User: On TcmI family type II polyketide cyclase, from Actinomycetes, the most distinctive residue of the chosen site is a loop tryptophan, followed directly by an arginine and a glutamate. The starting binder is an antibody Fv. Here are the sequences, numbered sequentially along each chain.

Target: MHRTLIVAKMAPSETEAVAKIFADSDASDLPHLIGVRRRTLFRFHELYFHLVEADQDITPDLYKARSHPLYAEINTRLAEHIRPYDPAWREPKDAMAQPFYTWENDHA

Starting heavy and light chains: VH: EVKLVESGGGLGQPGGSLRLSCATSGFKFRIAMMNWARQPPGKALEWLGFINNGVFFTTTEYSASVKGRFTISRDNSQGILYLQMNTLRAEDSATYYCARQNQNGMDYWGQGTSVTVSS VL: DVLMTQTPLSLPVSLGDQASISCRFSQSLPPSYIKRFLEWYLQKSGQSPKLLIYKASNRASGVPDRFSGSGSGTDFTLKISRVEAEDLGVYYCFQRAEYPFTFGGGTKLEIK

Backbone model:
């Protein structure tokens, strides 16, 4: 299972709107085009955390999906609520956190 | 009230250029997807292209008829959509419309601006 | 490019008649979301286009309930149950499921 963690800014009052935007998009073909198995959104103060779980690294298919009308639609809607953590960030990869430690319990 | 007003139409020469503007008001332009379409006299509507404004990047797409010759851009601070028309052809003679798009389609259109390219 | 064929090209009617306009895709799109991005527009003489139907069957704000949209796969229909004078003009189907976005060729609704 591959994990991608996307970090950005979002005011705490916007969680309900952002959840609805993703619910609408997740009812479309877009998660299948990117290869998403699970999406979890977290808020901590003004920080937005977006955890994507998939069978493989989603980055190639995410960048390919950037040319799809479904992606353009959700990206436009999210732009009202989600802002880059660093104003210098220019693309989705800039917002992806780097893993630096993983531990896993082998029990069932 | 939502309002879109095209301007910049007029007479062009084959091989020349024109720049159309679409002034907007009454909505949050920054979060809108914007379209250009055209209609030659007595003919069907033709979609030309669109532009959005996303979290990290902006998408533009064009019809095959104008790709490489026309460029769509936007000024989010002024709420203005642009169409730069280069390498004009007689076939580009039409009324040009801008339209706002939301998730339910192109719900507001401008009144149009006329472009005539002399033969 | 997705080509959309509208029939008929011209539809003469008497006021009060039922009207039916067809839109057919020339090639198959991913069918799970075609309906989501199929729209109908009306352009009255001398006016800009106006959105009538979105998501194949939902009426836009202010559109009377005599307008209805339906269809699946590659075949979609717009019906007007009782034509009124204000309904005259050219009807266009439009798809925005795949780039480039495309209009149908138009159907002119006019008095006999």

What does the starting model look like around that tryptophan?

Reply: It is target Trp89, and heavy-chain Phe56 in CDR-H2 covers it, along with Pro84, Glu91, Pro92 and Ala95. The rest of CDR-H2 runs along target helices, while the light chain sits near His68, Pro69 and Leu70. All of this is calculated: the structures and the rankings alike come from prediction, and nothing here has been measured.

User: The first trial is heavy-chain F57E, in CDR-H2. What happens when an aromatic ring becomes an acid there?

Reply: The mutation scores above the starting design, so it becomes part of the template. Phe57 lies against target Arg66, Tyr71 and Pro92. Glu57 instead forms a salt bridge with Arg66 and a hydrogen bond with Tyr71. A negative charge probably suits the positive Arg66 better than a neutral ring does.

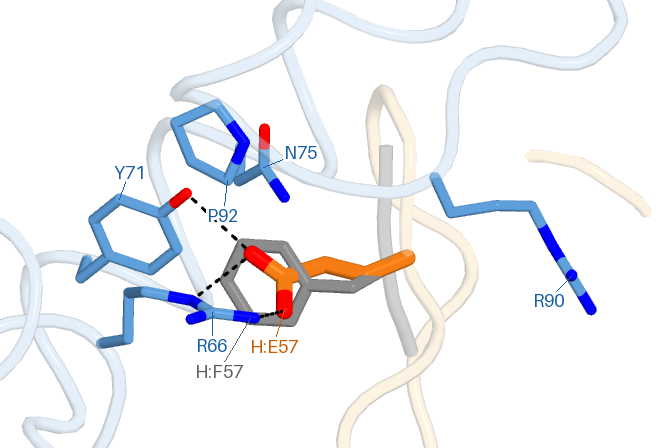
Heavy-chain F57E near target Arg66, Tyr71 and Pro92, with the old side chain in gray, the new one in orange and target residues in blue. Here and below, any dashes link polar atoms that lie close in one sampled model; some don't hold up in repeat predictions, and the text doesn't count them.

User: The next trial pairs heavy-chain E57T with light-chain S32K in CDR-L1. Where does that land?

Reply: Far below the template, which stays as it is. Thr57 loses both polar contacts of Glu57 and comes only marginally near target Arg66 and Asn75. Lys32, where Ser32 has no steady contact, gains a salt bridge with target Asp29. A likely reason is that threonine has no charge to offer Arg66, and the new light-chain salt bridge does not make up for it. The two mutations are not separated, though.

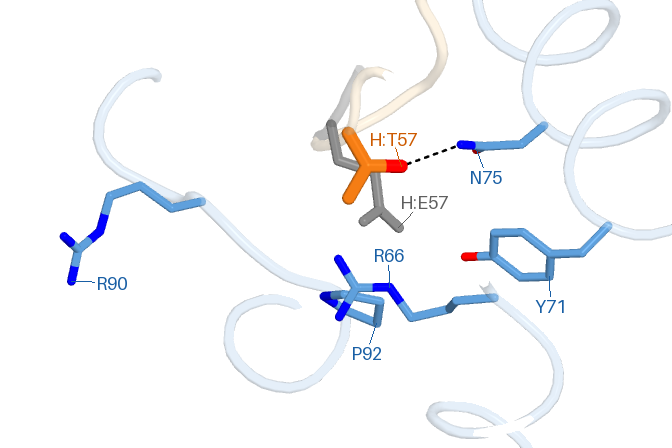
Heavy-chain E57T, with target Arg66, Tyr71 and Asn75 among the residues drawn.

User: Now heavy-chain I31V in CDR-H1 together with N102T in CDR-H3. Both are modest swaps; what is the call?

Reply: The predicted effect is positive, and both mutations enter the template. Val31 keeps the contact Ile31 has with target Glu80. Residue 102 has no steady target contact as asparagine or as threonine. The one gain is elsewhere, where heavy-chain Thr59 now touches Ala72. These contacts do not really explain the improvement, and the credit cannot be divided.

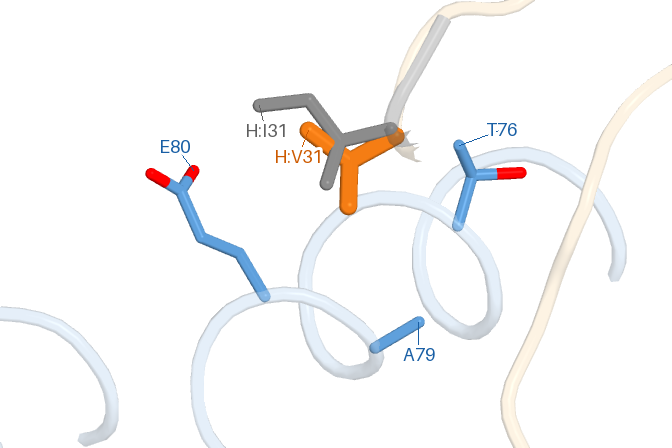
Heavy-chain I31V beside target Thr76, Ala79 and Glu80.

User: Next come heavy-chain E57Y and Q103N, the latter in CDR-H3. Does tyrosine work at position 57?

Reply: This pair scores far below the template and is dropped. In the template, Glu57 holds Arg66 by a salt bridge and also contacts Tyr71, while Gln103 hydrogen-bonds to target Arg77. With both replaced, the prediction settles on no reliable placement for either new side chain. Tyrosine, being uncharged, probably cannot stand in for glutamate opposite Arg66, but Q103N may share the blame.

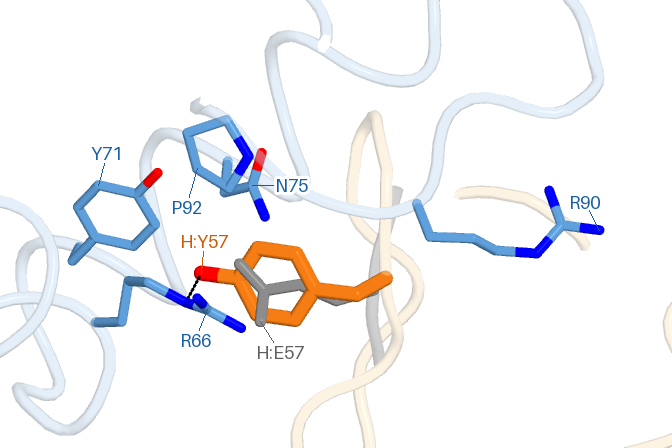
Heavy-chain E57Y, with target Arg66, Tyr71 and Pro92 among the residues drawn.

User: The following trial joins heavy-chain N53Q in CDR-H2 with light-chain Y33T in CDR-L1. What does the smaller light-chain residue do?

Reply: The double mutant scores above the template and replaces it. Tyr33 rests against target Asp29, His68 and Leu70; Thr33 keeps only Asp29, now through a hydrogen bond. Nearby, light-chain Arg36 gains a salt bridge with Asp24 and contact with Leu70. Position 53 stays marginal, near Thr76 and Ala79, before and after. Heavy-chain Met33 and Phe50 lose some packing. Perhaps the smaller threonine leaves room for Arg36, though N53Q could also contribute.

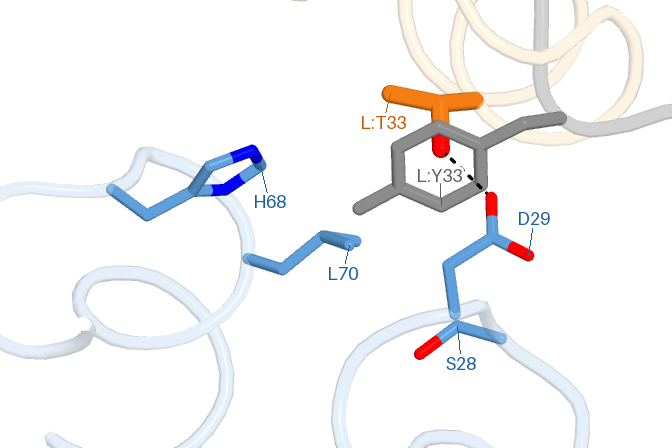
Light-chain Y33T near target Ser28, Asp29, His68 and Leu70.

User: Then heavy-chain G54I in CDR-H2 is combined with light-chain Y99I in CDR-L3. How do two isoleucines fare?

Reply: Badly: the pair scores far below the template, which is kept. Gly54 has only slight contact with target Asn75 and Ala79, whereas Tyr99 lies across Ser67, His68 and Pro69. Neither isoleucine is placed with confidence. Isoleucine lacks the aromatic ring of Tyr99 and is much bulkier than glycine, so either change could be at fault.

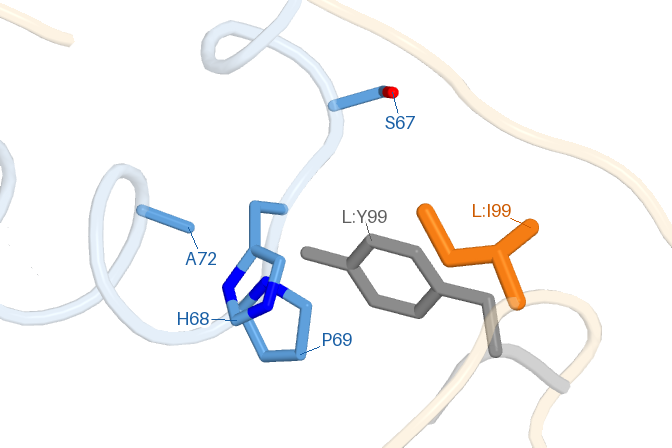
Light-chain Y99I, with target Ser67, His68, Pro69 and Ala72 drawn.

User: What about heavy-chain N52Q in CDR-H2 with Q103H in CDR-H3?

Reply: It scores level with the template, so nothing is carried forward. Asn52 hydrogen-bonds to the backbone of target Ala72 and to Thr76; Gln52 gives up both and simply lies against Ala72. His103 still touches Glu73 and Arg77 but loses the hydrogen bond to Arg77. Heavy-chain Val55 also loses Ala79. An inference is that these hydrogen bonds add little to the predicted binding, unless one mutation offsets the other.

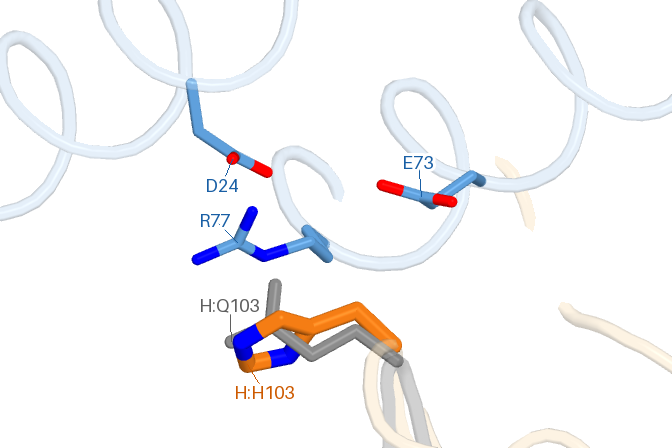
Heavy-chain Q103H near target Asp24, Glu73 and Arg77.

User: The next trial has heavy-chain Q103F and light-chain R36K. Lysine keeps the positive charge; what does the prediction say?

Reply: The predicted effect is strongly negative, and the template stands. Arg36 forms salt bridges with target Asp24 and Glu73 and touches Leu70. Lys36 keeps neither salt bridge and comes only loosely near Ser28 and Leu70. Phe103 holds its packing against Glu73 and Arg77 without the hydrogen bond. The lost charge pairing is a plausible cause, but Q103F is not ruled out.

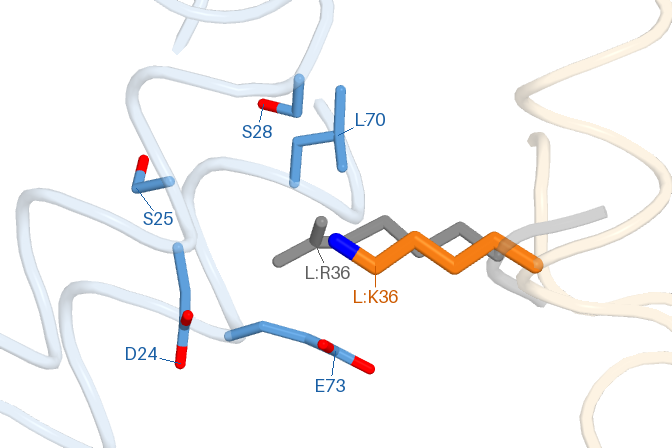
Light-chain R36K around target Asp24, Ser28, Leu70 and Glu73.

User: Light-chain R96N comes alone, in CDR-L3. Does this position matter?

Reply: Apparently a great deal, since the mutation scores far below the template and is rejected. Yet residue 96 has only fleeting contact with target Pro69, as arginine or as asparagine. The visible losses lie elsewhere: light-chain Arg36 loses its salt bridge with Asp24 and its contact with Leu70, and Phe37 loses Pro69. The influence of Arg96 therefore seems indirect, and the contacts do not show how it works.

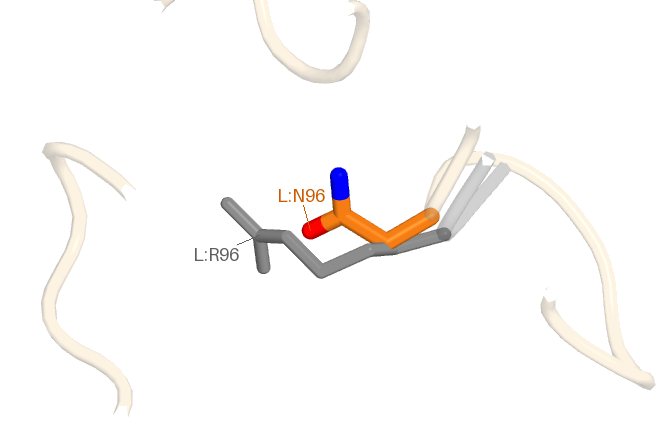
Light-chain R96N, with no target residue close enough to be drawn.

User: Now light-chain R96V with E98L, both in CDR-L3. What if two charged residues turn greasy?

Reply: The pair falls far below the template, which remains unchanged. Both positions sit at the margin of target Pro69 before and after. Farther away, heavy-chain Lys28 loses its salt bridge with Glu80, Val55 loses Ala79 and Phe56 loses Arg90. Removing both charges may disturb the binder itself, but that is a guess, and the trial cannot say which mutation does the harm.

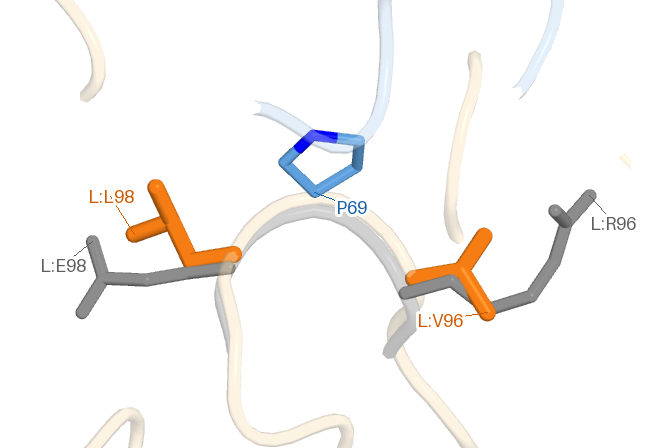
Light-chain R96V and E98L beside target Pro69.

User: Next is light-chain F37L in CDR-L1. Is the ring needed?

Reply: There is no real change in score, and the template keeps Phe37. The phenylalanine touches target Pro69, Leu70 and Glu73, while Leu37 retains only Leu70. Around it, Thr33 adds a backbone hydrogen bond to Asp29 and contact with Leu70. Arg36 loses its salt bridge with Glu73 but hydrogen-bonds to the backbone of Asp24. Leucine is still nonpolar, which probably suits Leu70 well enough.

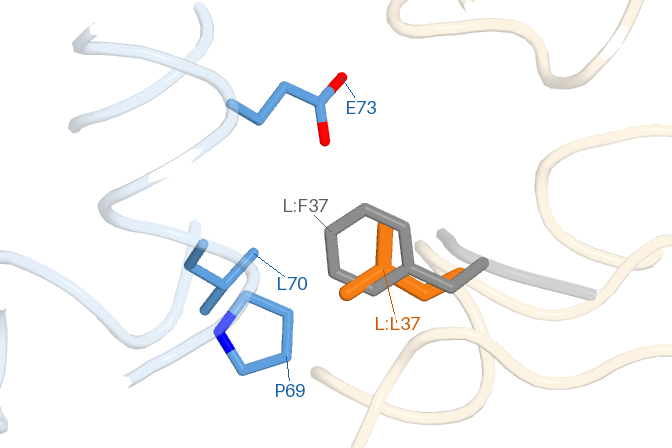
Light-chain F37L against target Pro69, Leu70 and Glu73.

User: Then heavy-chain Q53H and G54L, neighbors in CDR-H2. What is the outcome?

Reply: They score far below the template and are not kept. Gln53 and Gly54 make only light contact in the template, near target Asn75 and Ala79, with Gln53 also near Thr76. Neither His53 nor Leu54 receives a trustworthy position in the model. Leucine's bulk in place of glycine is a likely problem, though Q53H is tangled up with it.

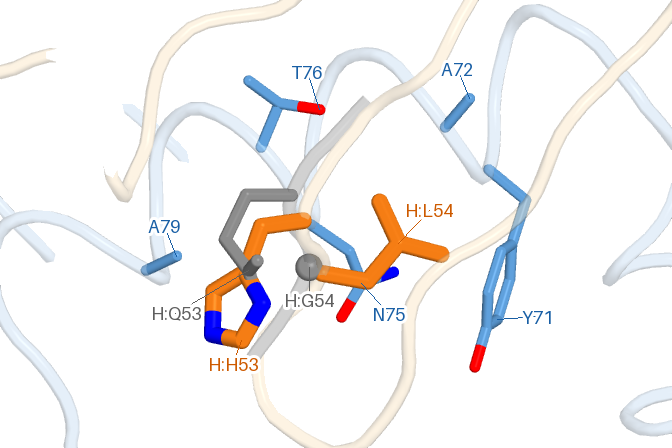
Heavy-chain Q53H and G54L near target Ala72, Asn75, Thr76 and Ala79.

User: Heavy-chain G54I now returns without a partner. What does it do alone?

Reply: Alone, it still scores far below the template, so glycine stays. Ile54 does gain contact with target Asn75, and Val55 gains Pro84. Against that, Val55 loses its backbone hydrogen bond to Asn75, Asn52 loses its hydrogen bond to the backbone of Ala72, and Lys28 loses its salt bridge with Glu80. The added bulk probably pushes neighboring contacts out of place.

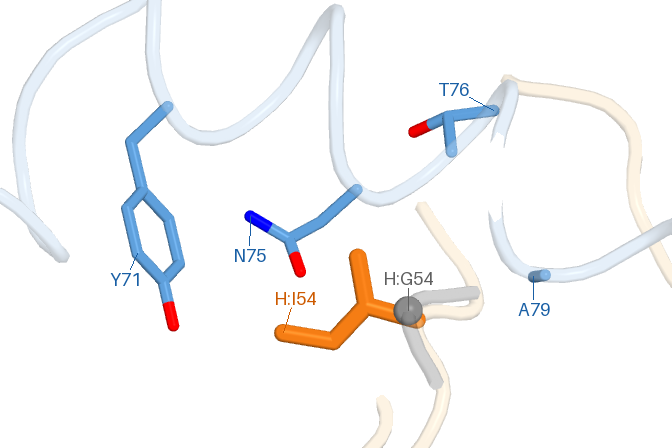
Heavy-chain G54I beside target Asn75, Thr76 and Ala79.

User: The next mutation is light-chain E98P in CDR-L3. How does proline do?

Reply: It scores below the template, by a plain rather than a large margin, and is set aside. Residue 98 only grazes target Pro69 in either form. What disappears is the contact between light-chain Phe101 and Pro69. That loss fits the negative prediction, but the contacts do not show why Glu98 itself is preferred.

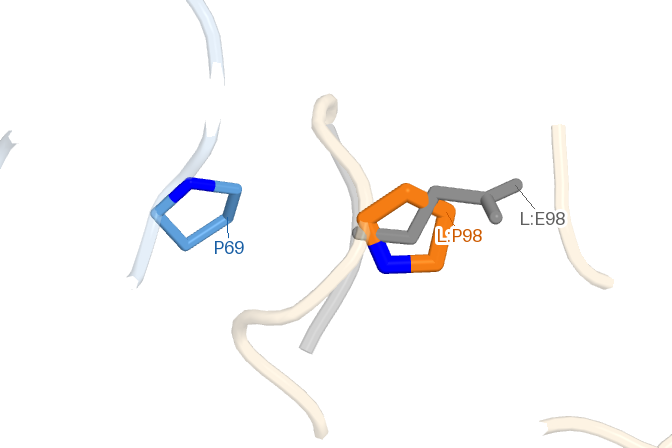
Light-chain E98P next to target Pro69.

User: Now heavy-chain F56Y, at the tryptophan, together with light-chain F37V. What is the result?

Reply: The combination scores below the template, which holds. Tyr56 still covers target Trp89, with Pro84, Arg90, Glu91 and Pro92, but loses Ala95. Val37 has no steady contact left, where Phe37 touches Pro69, Leu70 and Glu73. Light-chain Arg36 also loses its salt bridge with Asp24. Valine is probably too small to fill the place of Phe37, but the added polarity of Tyr56 may count too.

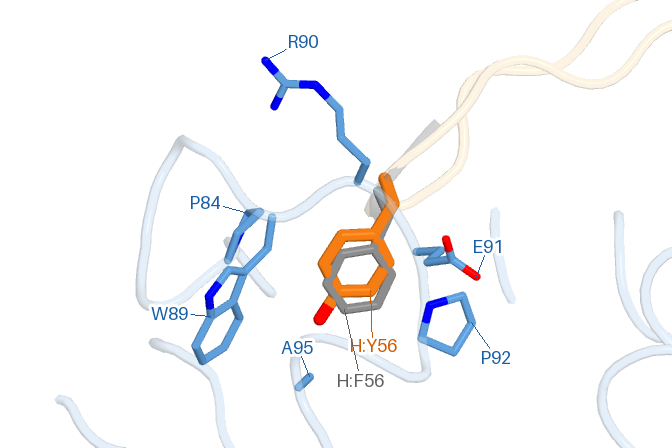
Heavy-chain F56Y around target Trp89, Arg90, Pro92 and Ala95.

User: Light-chain T33Q and R96W follow, one in CDR-L1 and one in CDR-L3. Do larger side chains help?

Reply: No, the predicted effect is strongly negative and the template is retained. Gln33 trades the hydrogen bond with target Asp29 for contact with Leu70. Trp96 gains contact with Glu73, yet Phe37 loses Pro69 and heavy-chain Lys28 loses Glu80. A large neutral ring is probably a poor substitute for arginine at position 96, though T33Q may add to the harm.

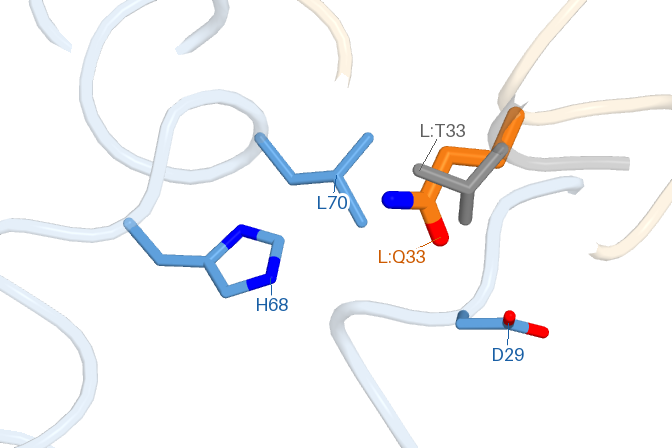
Light-chain T33Q near target Asp29, His68 and Leu70.

User: Consider heavy-chain N52L in CDR-H2. Can a nonpolar side chain replace asparagine?

Reply: It can, according to the prediction: the mutation scores above the template and is carried forward. Asn52 gives up its hydrogen bonds to the backbone of target Ala72 and to Thr76, and Leu52 lies against both residues instead. Val55 loses Ala79. Leucine's nonpolar surface probably suits Ala72 and the methyl group of Thr76.

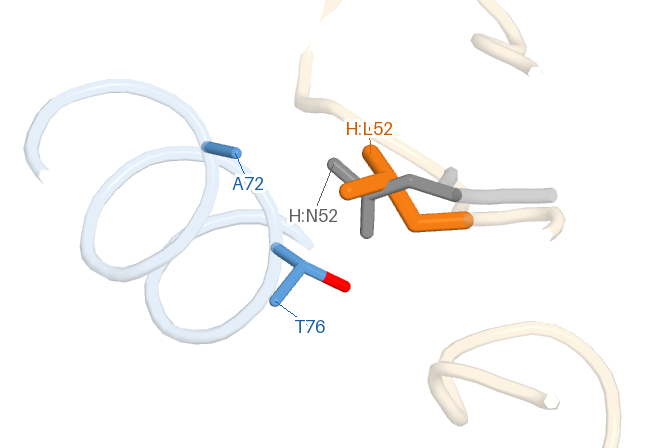
Heavy-chain N52L against target Ala72 and Thr76.

User: Which design is best overall, then?

Reply: The template with N52L is. It carries heavy-chain I31V, N52L, N53Q, F57E and N102T plus light-chain Y33T, and it scores far above the starting design, with a confidently predicted interface.

Final heavy and light chains: VH: EVKLVESGGGLGQPGGSLRLSCATSGFKFRVAMMNWARQPPGKALEWLGFILQGVFETTTEYSASVKGRFTISRDNSQGILYLQMNTLRAEDSATYYCARQTQNGMDYWGQGTSVTVSS VL: DVLMTQTPLSLPVSLGDQASISCRFSQSLPPSTIKRFLEWYLQKSGQSPKLLIYKASNRASGVPDRFSGSGSGTDFTLKISRVEAEDLGVYYCFQRAEYPFTFGGGTKLEIK

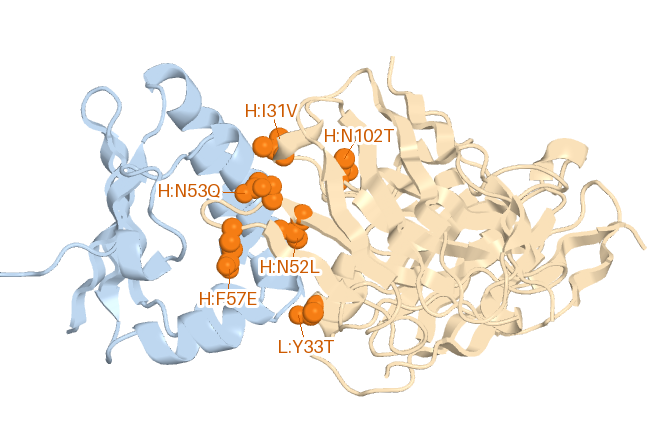
The whole final complex, with the target in pale blue, the binder in pale orange and the side chains changed from the start as orange spheres.

User: What does this target want from a binder?

Reply: On the heavy chain, the predictions favor an acid at position 57 to pair with target Arg66; phenylalanine scores lower, and threonine and tyrosine appear only in failing pairs. Position 52 favors leucine against Ala72 and Thr76. Position 54 should stay glycine: isoleucine fails alone, and leucine fails in a pair. Phe56 covers the Trp89 region, and tyrosine there is tested only alongside F37V. Lys28 pairs with Glu80 but is never varied. At position 103, glutamine is the safe choice; histidine appears in a neutral pair, asparagine and phenylalanine in poor ones.

On the light chain, Arg36 faces the acids Asp24 and Glu73, and lysine looks like a weak substitute, though only a paired trial says so. Thr33 suits Asp29, with its benefit shared with N53Q. Position 37 accepts phenylalanine or leucine, while valine is doubtful. Tyr99 lies over Ser67, His68 and Pro69 and is best kept, on paired evidence. Arg96 and Glu98 should also stay, even though their direct contacts are slight and do not explain why.

In short, the predictions favor matching charge at Arg66, Asp24 and Glu73, nonpolar surface along Ala72 and Leu70, and an aromatic ring at Trp89. They disfavor bulk at Gly54 and changes at Arg96.